The target was a DUF7673 domain-containing protein from Pseudomonadota.

Target sequence: MNTAALIQLWNVTQIHQGTSGARAAAGVLLGLYNGSRFPFDLTDLRVLDDSNLEAAMEVMRCDASRCQMEVHAWLNRLTGRHDFGQRFEHLAHEWRRKGKCKREYLDPLSPAHITIAAAAPDDAGDAA

Starting antibody Fv, with VH and VL each numbered sequentially: VH: QITLKESGPTLVKPTQTLTLTCTVSGFSLTSIPVHWIRQPPGKALEWLGVIWVNGGTDYNAAFMSRLTITKDNSKNQVVLTMNNMDPVDTATYYCARPKPEQPELTYWGQGTLVTVSS VL: DIQMTQSPSSLSASVGDRVTITCKASQDVYIILAWYQQKPGKAPKLLIYDGSKRATGVPDRFSGSGYGTDFTFTISSLQPEDIATYFCQQFFNNVWTFGQGTKLEIK

Backbone model:
């Protein structure tokens, strides 16, 4: 997985909430996370700017051809957290995928939104 | 039992093409990617590239122009081809694989020394 | 490209000593940092992953710490069998990059 591209794409969903670009980025990630519950419309890629489109294409290429673990598992590993499965279900809920979300994953998050930066391990939780 | 074993020529002349074979057992090439790494005598490990389960490849940019990795899933073989060998390419060549859920290189072959000399 | 720089390049220590090796990444690799041991004439062996987690069967005298760009590998009490070269390694950018290695000898 190109984890730099994955971080970029995740951060778009957290920083630019309510935009068509954030919706498209969320759609890509949710489709990779669970394509059966969260099918992705490929025409939504058209709303991404060039940089975010390249990140989305790289993440999809890596997942399809270079799959080692699930996209939420990568984000857990990169941050030392254990809640990205829950954060993906919240992402699906926010983008009105409500009928397909697992209810046990919709308990409140702390923080409700998280960007992934070169942050200290205390922001990541379980990093040693 | 998981094993990887490198085989091929131990001596190659400058400008020739090196072909090395990694023969695997105890796992399927349809489930696990395989990497090639080299180590010049007394020097650092250098990652060369990886072949993914679907046959896609990623290469170290420094070697990309002369490096090809292929595989035959039915023969349990991963093949490294490196064109235009030079004396600086003298190294021990390893194949290695990760665990299924961890990209770190857990299982290594014993390595094969390739000398590039006239 | 991400470069990995180890310090020191070589060291000698006595049995029972605490040994510390550092690894610096040229850019943030988060916790995506591994440590390998390579004994003379052998292939590398994974010791530490995610900066601090021991691989299966690795003695607890081996430890790692750090995040981002600065990582430390420690042997708490050096044993005779720990004669090896130690390498750090990252794969954050889908490129596996090794440090130049640290050769450890016993006095």
């Amino acid at each position: 997985m190109n984890t730099a591209a994955l971080i970029q794409l995740w951060n778009v969903t957290q920083i630019h909430q309510g935009t068509s670009g954030a919706r498209a980025a969320a759609g890509v990630l949710l489709g990779l996370y669970n394509g059966s519950r969260f099918p992705f419309d490929l025409t939504d890629l058209r709303v991404l700017d060039d940089s975010n489109l390249e990140a989305a294409m790289e993440v999809m290429r890596c997942d399809a051809s270079r799959c080692q673990m699930e996209v939420h598992a990568w984000l857990n590993r990169l941050t030392g957290r254990h809640d990205f499965g829950q954060r993906f279900e919240h992402l699906a809920h926010e983008w009105r995928r409500k009928g397909k979300c697992k209810r046990e994953y919709l308990d409140p998050l702390s923080p409700a939104h998280i960007t992934i930066a070169a942050a200290a391990p205390d922001d990541a939780g379980d990093a040693a | 039992q998981i094993t990887l074993k490198e085989s091929g020529p131990t001596l190659v002349k400058p400008t020739q093409t090196l072909t090395l074979t990694c023969t695997v057992s105890g796992f399927s090439l349809t489930s696990i990617p395989v990497h090639w790494i080299r180590q010049p005598p007394g020097k650092a490990l250098e990652w060369l590239g990886v072949i993914w389960v679907n046959g896609g490849t990623d290469y170290n940019a420094a070697f990309m122009s002369r490096l090809t990795i292929t595989k035959d899933n039915s023969k349990n073989q991963v093949v490294l081809t490196m064109n235009n060998m030079d004396p600086v390419d003298t190294a021990t060549y390893y194949c290695a694989r990760p665990k299924p859920e961890q990209p770190e290189l857990t299982y290594w072959g014993q390595g094969t020394l390739v000398t590039v000399s006239s | 490209d991400i470069q990995m720089t180890q310090s020191p390049s070589s060291l000698s220590a006595s049995v029972g000593d605490r040994v510390t090796i550092t690894c610096k990444a040229s850019q943030d690799v988060y916790i995506i940092l591994a440590w390998y041991q390579q004994k003379p004439g052998k292939a590398p062996k994974l010791l530490i992953y995610d900066g601090s987690k021991r691989a299966t069967g690795v003695p607890d005298r081996f430890s790692g710490s750090g995040y981002g760009t600065d990582f430390t590998f420690t042997i708490s009490s050096l044993q005779p069998e720990d004669i090896a070269t130690y390498f750090c390694q990252q794969f954050f950018n889908n490129v596996w990059t090794f440090g130049q290695g640290t050769k450890l000898e016993i006095k």

All structures and binding changes were computed by a predictive model, and none was measured experimentally.

Trial 1 combined VH tryptophan 52 to glutamate, VL phenylalanine 91 to tyrosine and VL phenylalanine 92 to tyrosine. Predicted binding was weaker than for the start. VH Trp52 had rested against target Ser65, Arg66 and Gln68, VL Phe91 against target Trp74, and VL Phe92 against target Thr3, Ala4, Ile7 and Leu78. Added polarity may have suited these contacts poorly, but the variant could not be placed reliably and no edit was isolated.

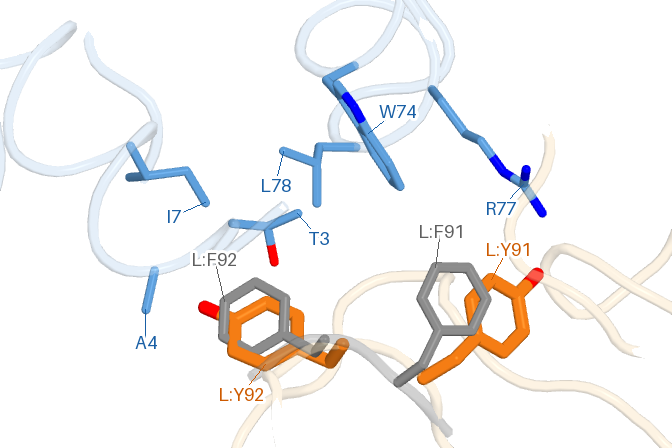
VL phenylalanines 91 and 92 to tyrosine, overlaid on the earlier pose (old side chains gray, new orange), with target Thr3, Ile7, Trp74 and Leu78 in blue. Only one of the repeated predictions is pictured each time, with dashes for its possible hydrogen bonds; the text goes by what most predictions agree on, which may be fewer bonds.

In trial 2, VL phenylalanine 92 to leucine in CDR-L3, predicted affinity rose sharply. Leucine kept only the packing against target Thr3, giving up the hydrogen bonds there. Elsewhere, VL Tyr30 reached target Leu78, and VH Glu101 hydrogen-bonded to the backbone of target Glu70, despite their like charges. This mixed exchange did not readily explain so large a gain. The variant became the working design.

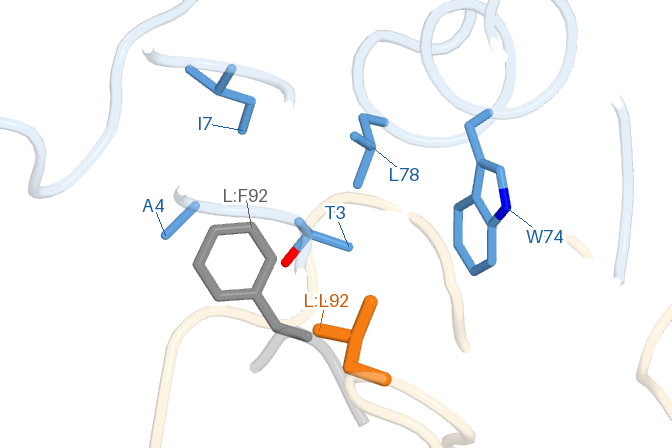
VL phenylalanine 92 to leucine, with target Thr3, Ala4, Ile7 and Leu78.

Trial 3, VL isoleucine 32 to glutamate in CDR-L1, was computed to be strongly unfavorable. Isoleucine had lain against target Trp74, Arg77 and Leu78. No dependable pose emerged, but burying a carboxylate in this largely hydrophobic patch probably cost more than the nearby arginine could repay.

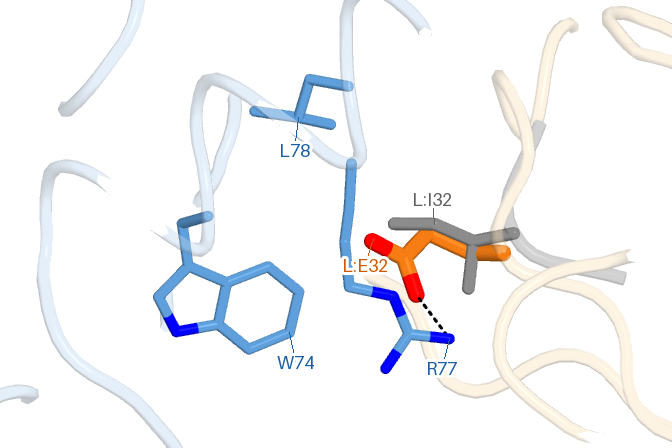
VL isoleucine 32 to glutamate, with target Trp74, Arg77 and Leu78.

Trial 4 changed VH proline 103 to serine in CDR-H3, and predicted affinity fell. Proline had packed against target Gln68 and Met69, which the small, polar serine only grazed. New contacts between VH Asn54 and target Ser65 apparently did not compensate.

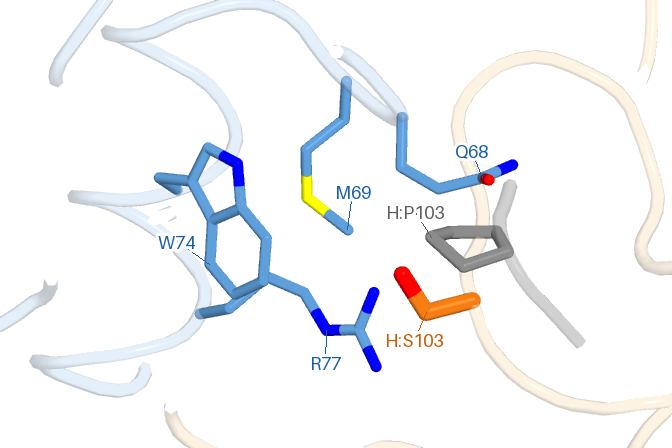
VH proline 103 to serine, with target Gln68, Met69 and Trp74.

With VH tryptophan 52 to aspartate in CDR-H2, trial 5 was far inferior by the score. The indole had covered target Arg66 and Gln68, whereas aspartate met Ser65 and Arg66 without forming a salt bridge. VH Pro103 also lost target Gln68. Broad packing seemed to matter more here than a complementary charge.

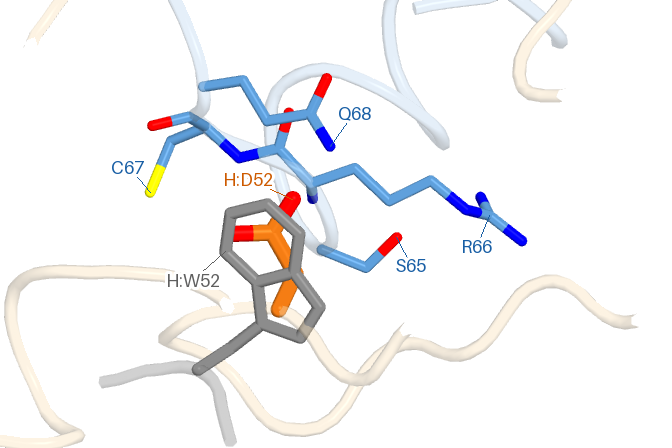
VH tryptophan 52 to aspartate, with target Ser65, Arg66 and Gln68.

Trial 6 took VH aspartate 58 to tryptophan, also in CDR-H2, and predicted binding was much weaker. Aspartate had formed a salt bridge with target Arg66, which a bulky neutral ring cannot reproduce. That loss was the likely cause, although the variant's placement was uncertain.

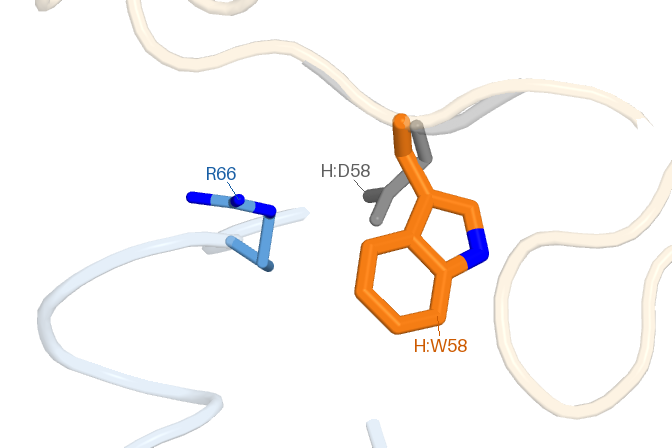
VH aspartate 58 to tryptophan, overlaid on the earlier pose beside target Arg66.

Trial 7 joined VH glutamate 101 to asparagine, VH proline 103 to threonine and VL asparagine 93 to glutamine. Predicted affinity fell steeply. VH Asn101 lost the hydrogen bond to the backbone of target Glu70, and VL Gln93 the one to the backbone of target Thr3, while VH Thr103 kept proline's partners and added target Trp74. The missing bonds may have mattered, but the effects could not be separated.

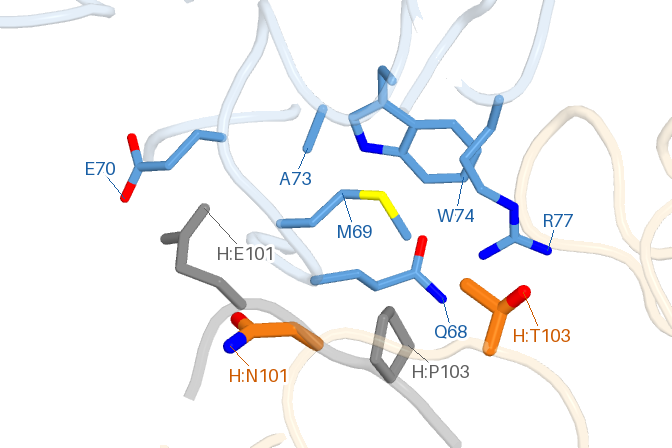
VH glutamate 101 to asparagine and proline 103 to threonine, with target Gln68, Met69, Glu70 and Trp74.

Trial 8, VH proline 103 to leucine, was computed to be unfavorable. Leucine held target Gln68 but traded Met69 for Trp74, and VH Glu101 lost its contacts with target Met69 and Glu70. The larger side chain may have unsettled the loop.

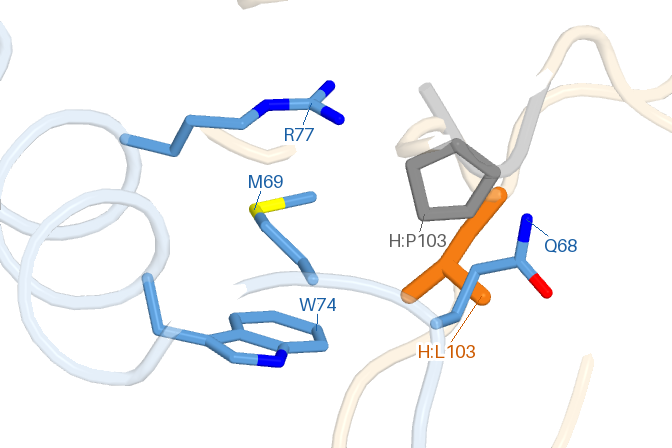
VH proline 103 to leucine, with target Gln68, Met69 and Trp74.

Trial 9 brought together VH tryptophan 52 to glutamine, VL tyrosine 30 to methionine and VL aspartate 50 to glutamate, and was far inferior by the score. VH Gln52 touched target Ser65 instead of Arg66 and Gln68, and VL Met30 kept target Leu78 but exchanged Ile7 for Ile116. In CDR-L2, VL Glu50 preserved the salt bridge to target Arg77. The lost aromatic rings were therefore the likelier, though unproven, causes.

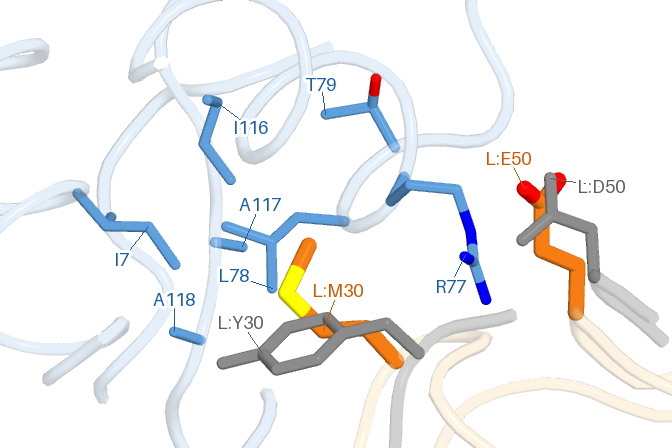
VL tyrosine 30 to methionine and aspartate 50 to glutamate, with target Ile7, Arg77, Leu78 and Ile116.

After VH aspartate 58 to lysine in trial 10, predicted binding was far weaker. The edit replaced the salt-bridge partner of target Arg66 with a like charge, and the model found no convincing pose. Together with the tryptophan result, this suggested a need for an acid here.

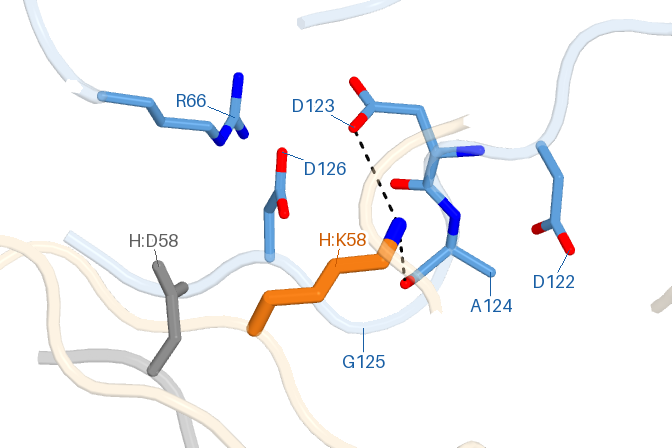
VH aspartate 58 to lysine, with target Arg66, Asp122, Asp123 and Asp126.

Trial 11, VL leucine 92 to asparagine, left predicted affinity essentially unchanged. Asparagine still lay against target Thr3 and added a hydrogen bond to it. VL Asn93 gained contacts with target Met1 and Asn2, while VH Glu101 lost its bond to target Glu70. Gains and losses may have cancelled, and leucine stayed in the working design.

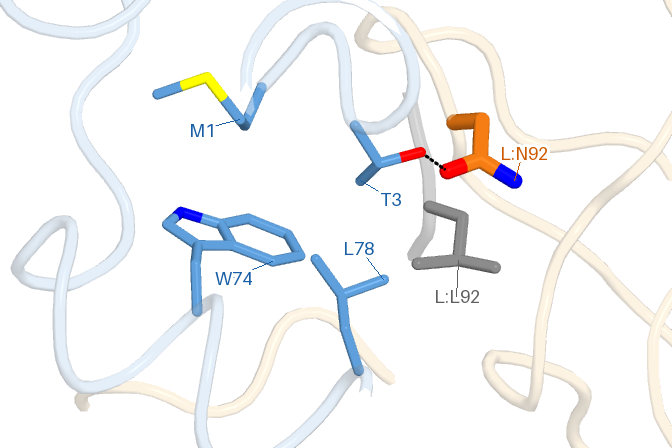
VL leucine 92 to asparagine, with target Met1, Thr3, Trp74 and Leu78.

In trial 12, VH glutamine 102 to serine, VL tyrosine 30 to histidine and VL phenylalanine 91 to tryptophan were jointly computed to be unfavorable. VH residue 102 only brushed the target in either form. VL His30 kept target Leu78 but lost Ile7, and VL Trp91 kept target Trp74 but swapped Met69 for Arg77. Reduced hydrophobic packing was a plausible cause, though no single edit could be blamed.

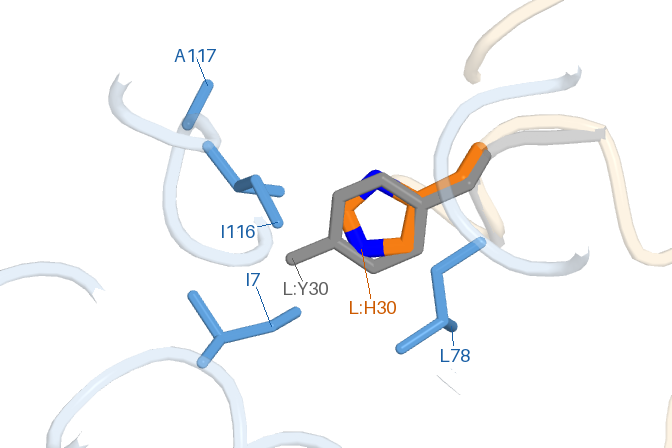
VL tyrosine 30 to histidine, with the old binder overlaid on the new pose near target Ile7, Leu78 and Ile116.

Trial 13 changed VH proline 103 to glycine and was about level by the score. Glycine made only glancing contact with target Gln68, Met69 and Arg77, while VH Asn54 bonded to the backbone of target Ser65. Serine had made similar changes yet fared worse, so contacts alone did not explain this tolerance. Proline was retained.

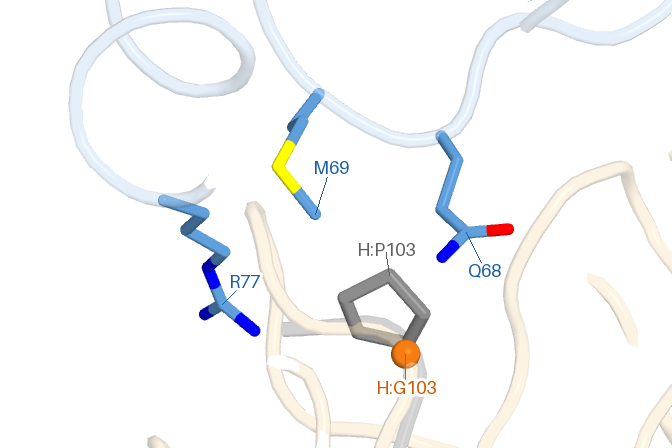
VH proline 103 to glycine, with target Gln68, Met69 and Arg77.

With VL isoleucine 31 to leucine in CDR-L1, trial 14 gave stronger predicted binding. Leucine kept the packing against target Arg77 and Gly80 and added a hydrogen bond between its own backbone and that of Arg77. Framework residue VL Tyr67 also engaged target Leu78 and Thr79. Moving the side-chain branch away from the backbone may have let the loop sit closer. This became the working design.

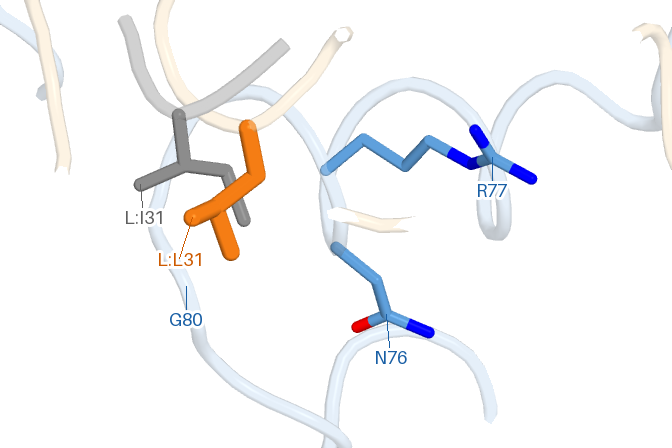
VL isoleucine 31 to leucine, with target Asn76, Arg77 and Gly80.

Trial 15 returned VL leucine 92 to phenylalanine, and predicted affinity held about steady. The ring regained target Ala4, Ile7 and Leu78, while VH Glu101 lost target Met69 and Glu70. Leucine's large advantage in trial 2 thus seemed to depend on the surrounding sequence. The working design was unchanged.

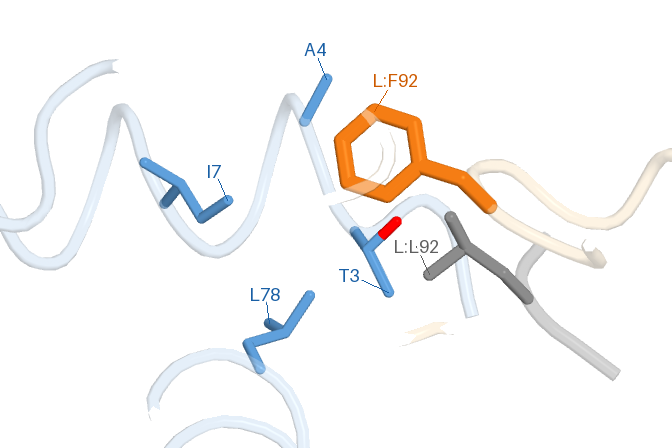
VL leucine 92 to phenylalanine, with target Thr3, Ala4, Ile7 and Leu78.

Trial 16 combined VH aspartate 58 to tyrosine, VH glutamate 101 to lysine and VH glutamate 104 to tryptophan. The set was computed to be highly unfavorable. It removed the acids that had formed salt bridges with target Arg66 and Arg77, along with the one bonded to target Glu70. No trustworthy pose resulted, and earlier trials suggested that losing VH Asp58 alone could have sufficed.

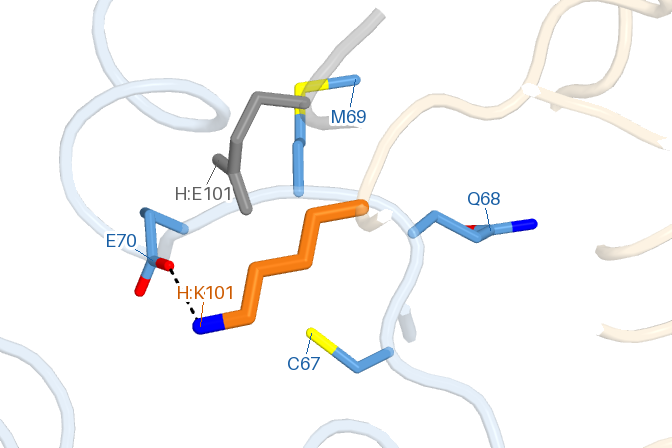
VH glutamate 101 to lysine, with target Gln68, Met69 and Glu70.

Trial 17 changed VH glycine 56 to valine, VL isoleucine 32 to leucine and VL leucine 92 to phenylalanine, and predicted affinity rose. In CDR-H2, VH Val56 only skimmed target Ser65 and Arg66. VL Leu32 kept target Arg77 and traded Trp74 for Leu78, and VL Phe92 again spanned target Thr3, Ala4, Ile7 and Leu78. The binder shifted, with new hydrogen bonds from VH Asn54 to target Ser65 and from VH Gln102 to target Gln68. Phenylalanine alone had been neutral, so the gain presumably required at least one of the other edits. All three were carried forward.

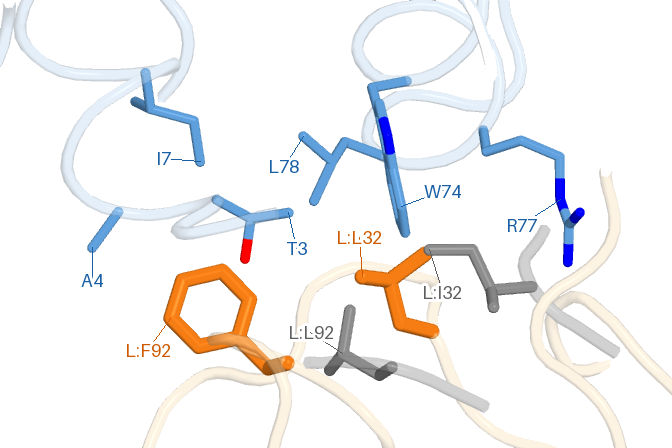
VL isoleucine 32 to leucine and leucine 92 to phenylalanine, with target Thr3, Ile7, Arg77 and Leu78.

The trial 17 variant was the best overall, with far stronger predicted binding than the start, from which it differed by VH Val56, VL Leu31 and VL Leu32.

Its sequence: VH: QITLKESGPTLVKPTQTLTLTCTVSGFSLTSIPVHWIRQPPGKALEWLGVIWVNGVTDYNAAFMSRLTITKDNSKNQVVLTMNNMDPVDTATYYCARPKPEQPELTYWGQGTLVTVSS VL: DIQMTQSPSSLSASVGDRVTITCKASQDVYLLLAWYQQKPGKAPKLLIYDGSKRATGVPDRFSGSGYGTDFTFTISSLQPEDIATYFCQQFFNNVWTFGQGTKLEIK

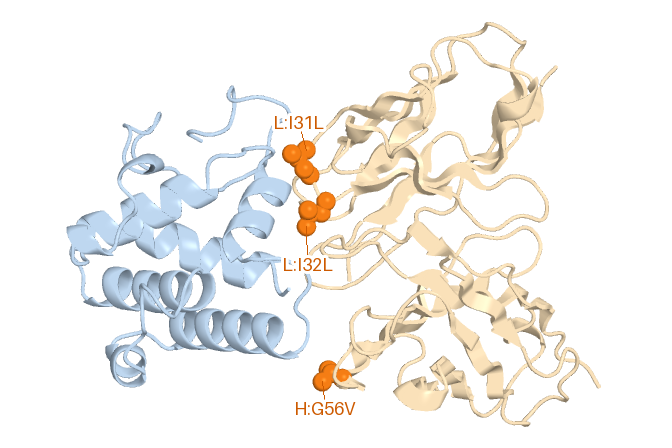
The final complex, with the target in pale blue, the binder in pale orange and side chains differing from the start as orange spheres.

Overall, the predictions favored acids facing the target's arginines: VH Asp58 at Arg66, and VH Glu104 and VL Asp50 at Arg77, though only VH Asp58 was tested alone. They also favored a broad aromatic, VH Trp52, over target Arg66 and Gln68. The hydrophobic surface of target Ile7, Trp74 and Leu78 was best served by VL Tyr30, Phe91 and Phe92, with leucines at VL 31 and 32. VL 92 also accepted leucine or asparagine, depending on context, and VH 103 suited proline or glycine. VH Asn54, VL Asn93 and VL Asn94 supplied hydrogen bonds to the target's backbone.

The predictions argued against an acid at VL 32 or VH 52, a basic or bulky residue at VH 58, and serine or leucine at VH 103. Replacing VL Tyr30 or Phe91 also looked risky, but that evidence came only from combined edits.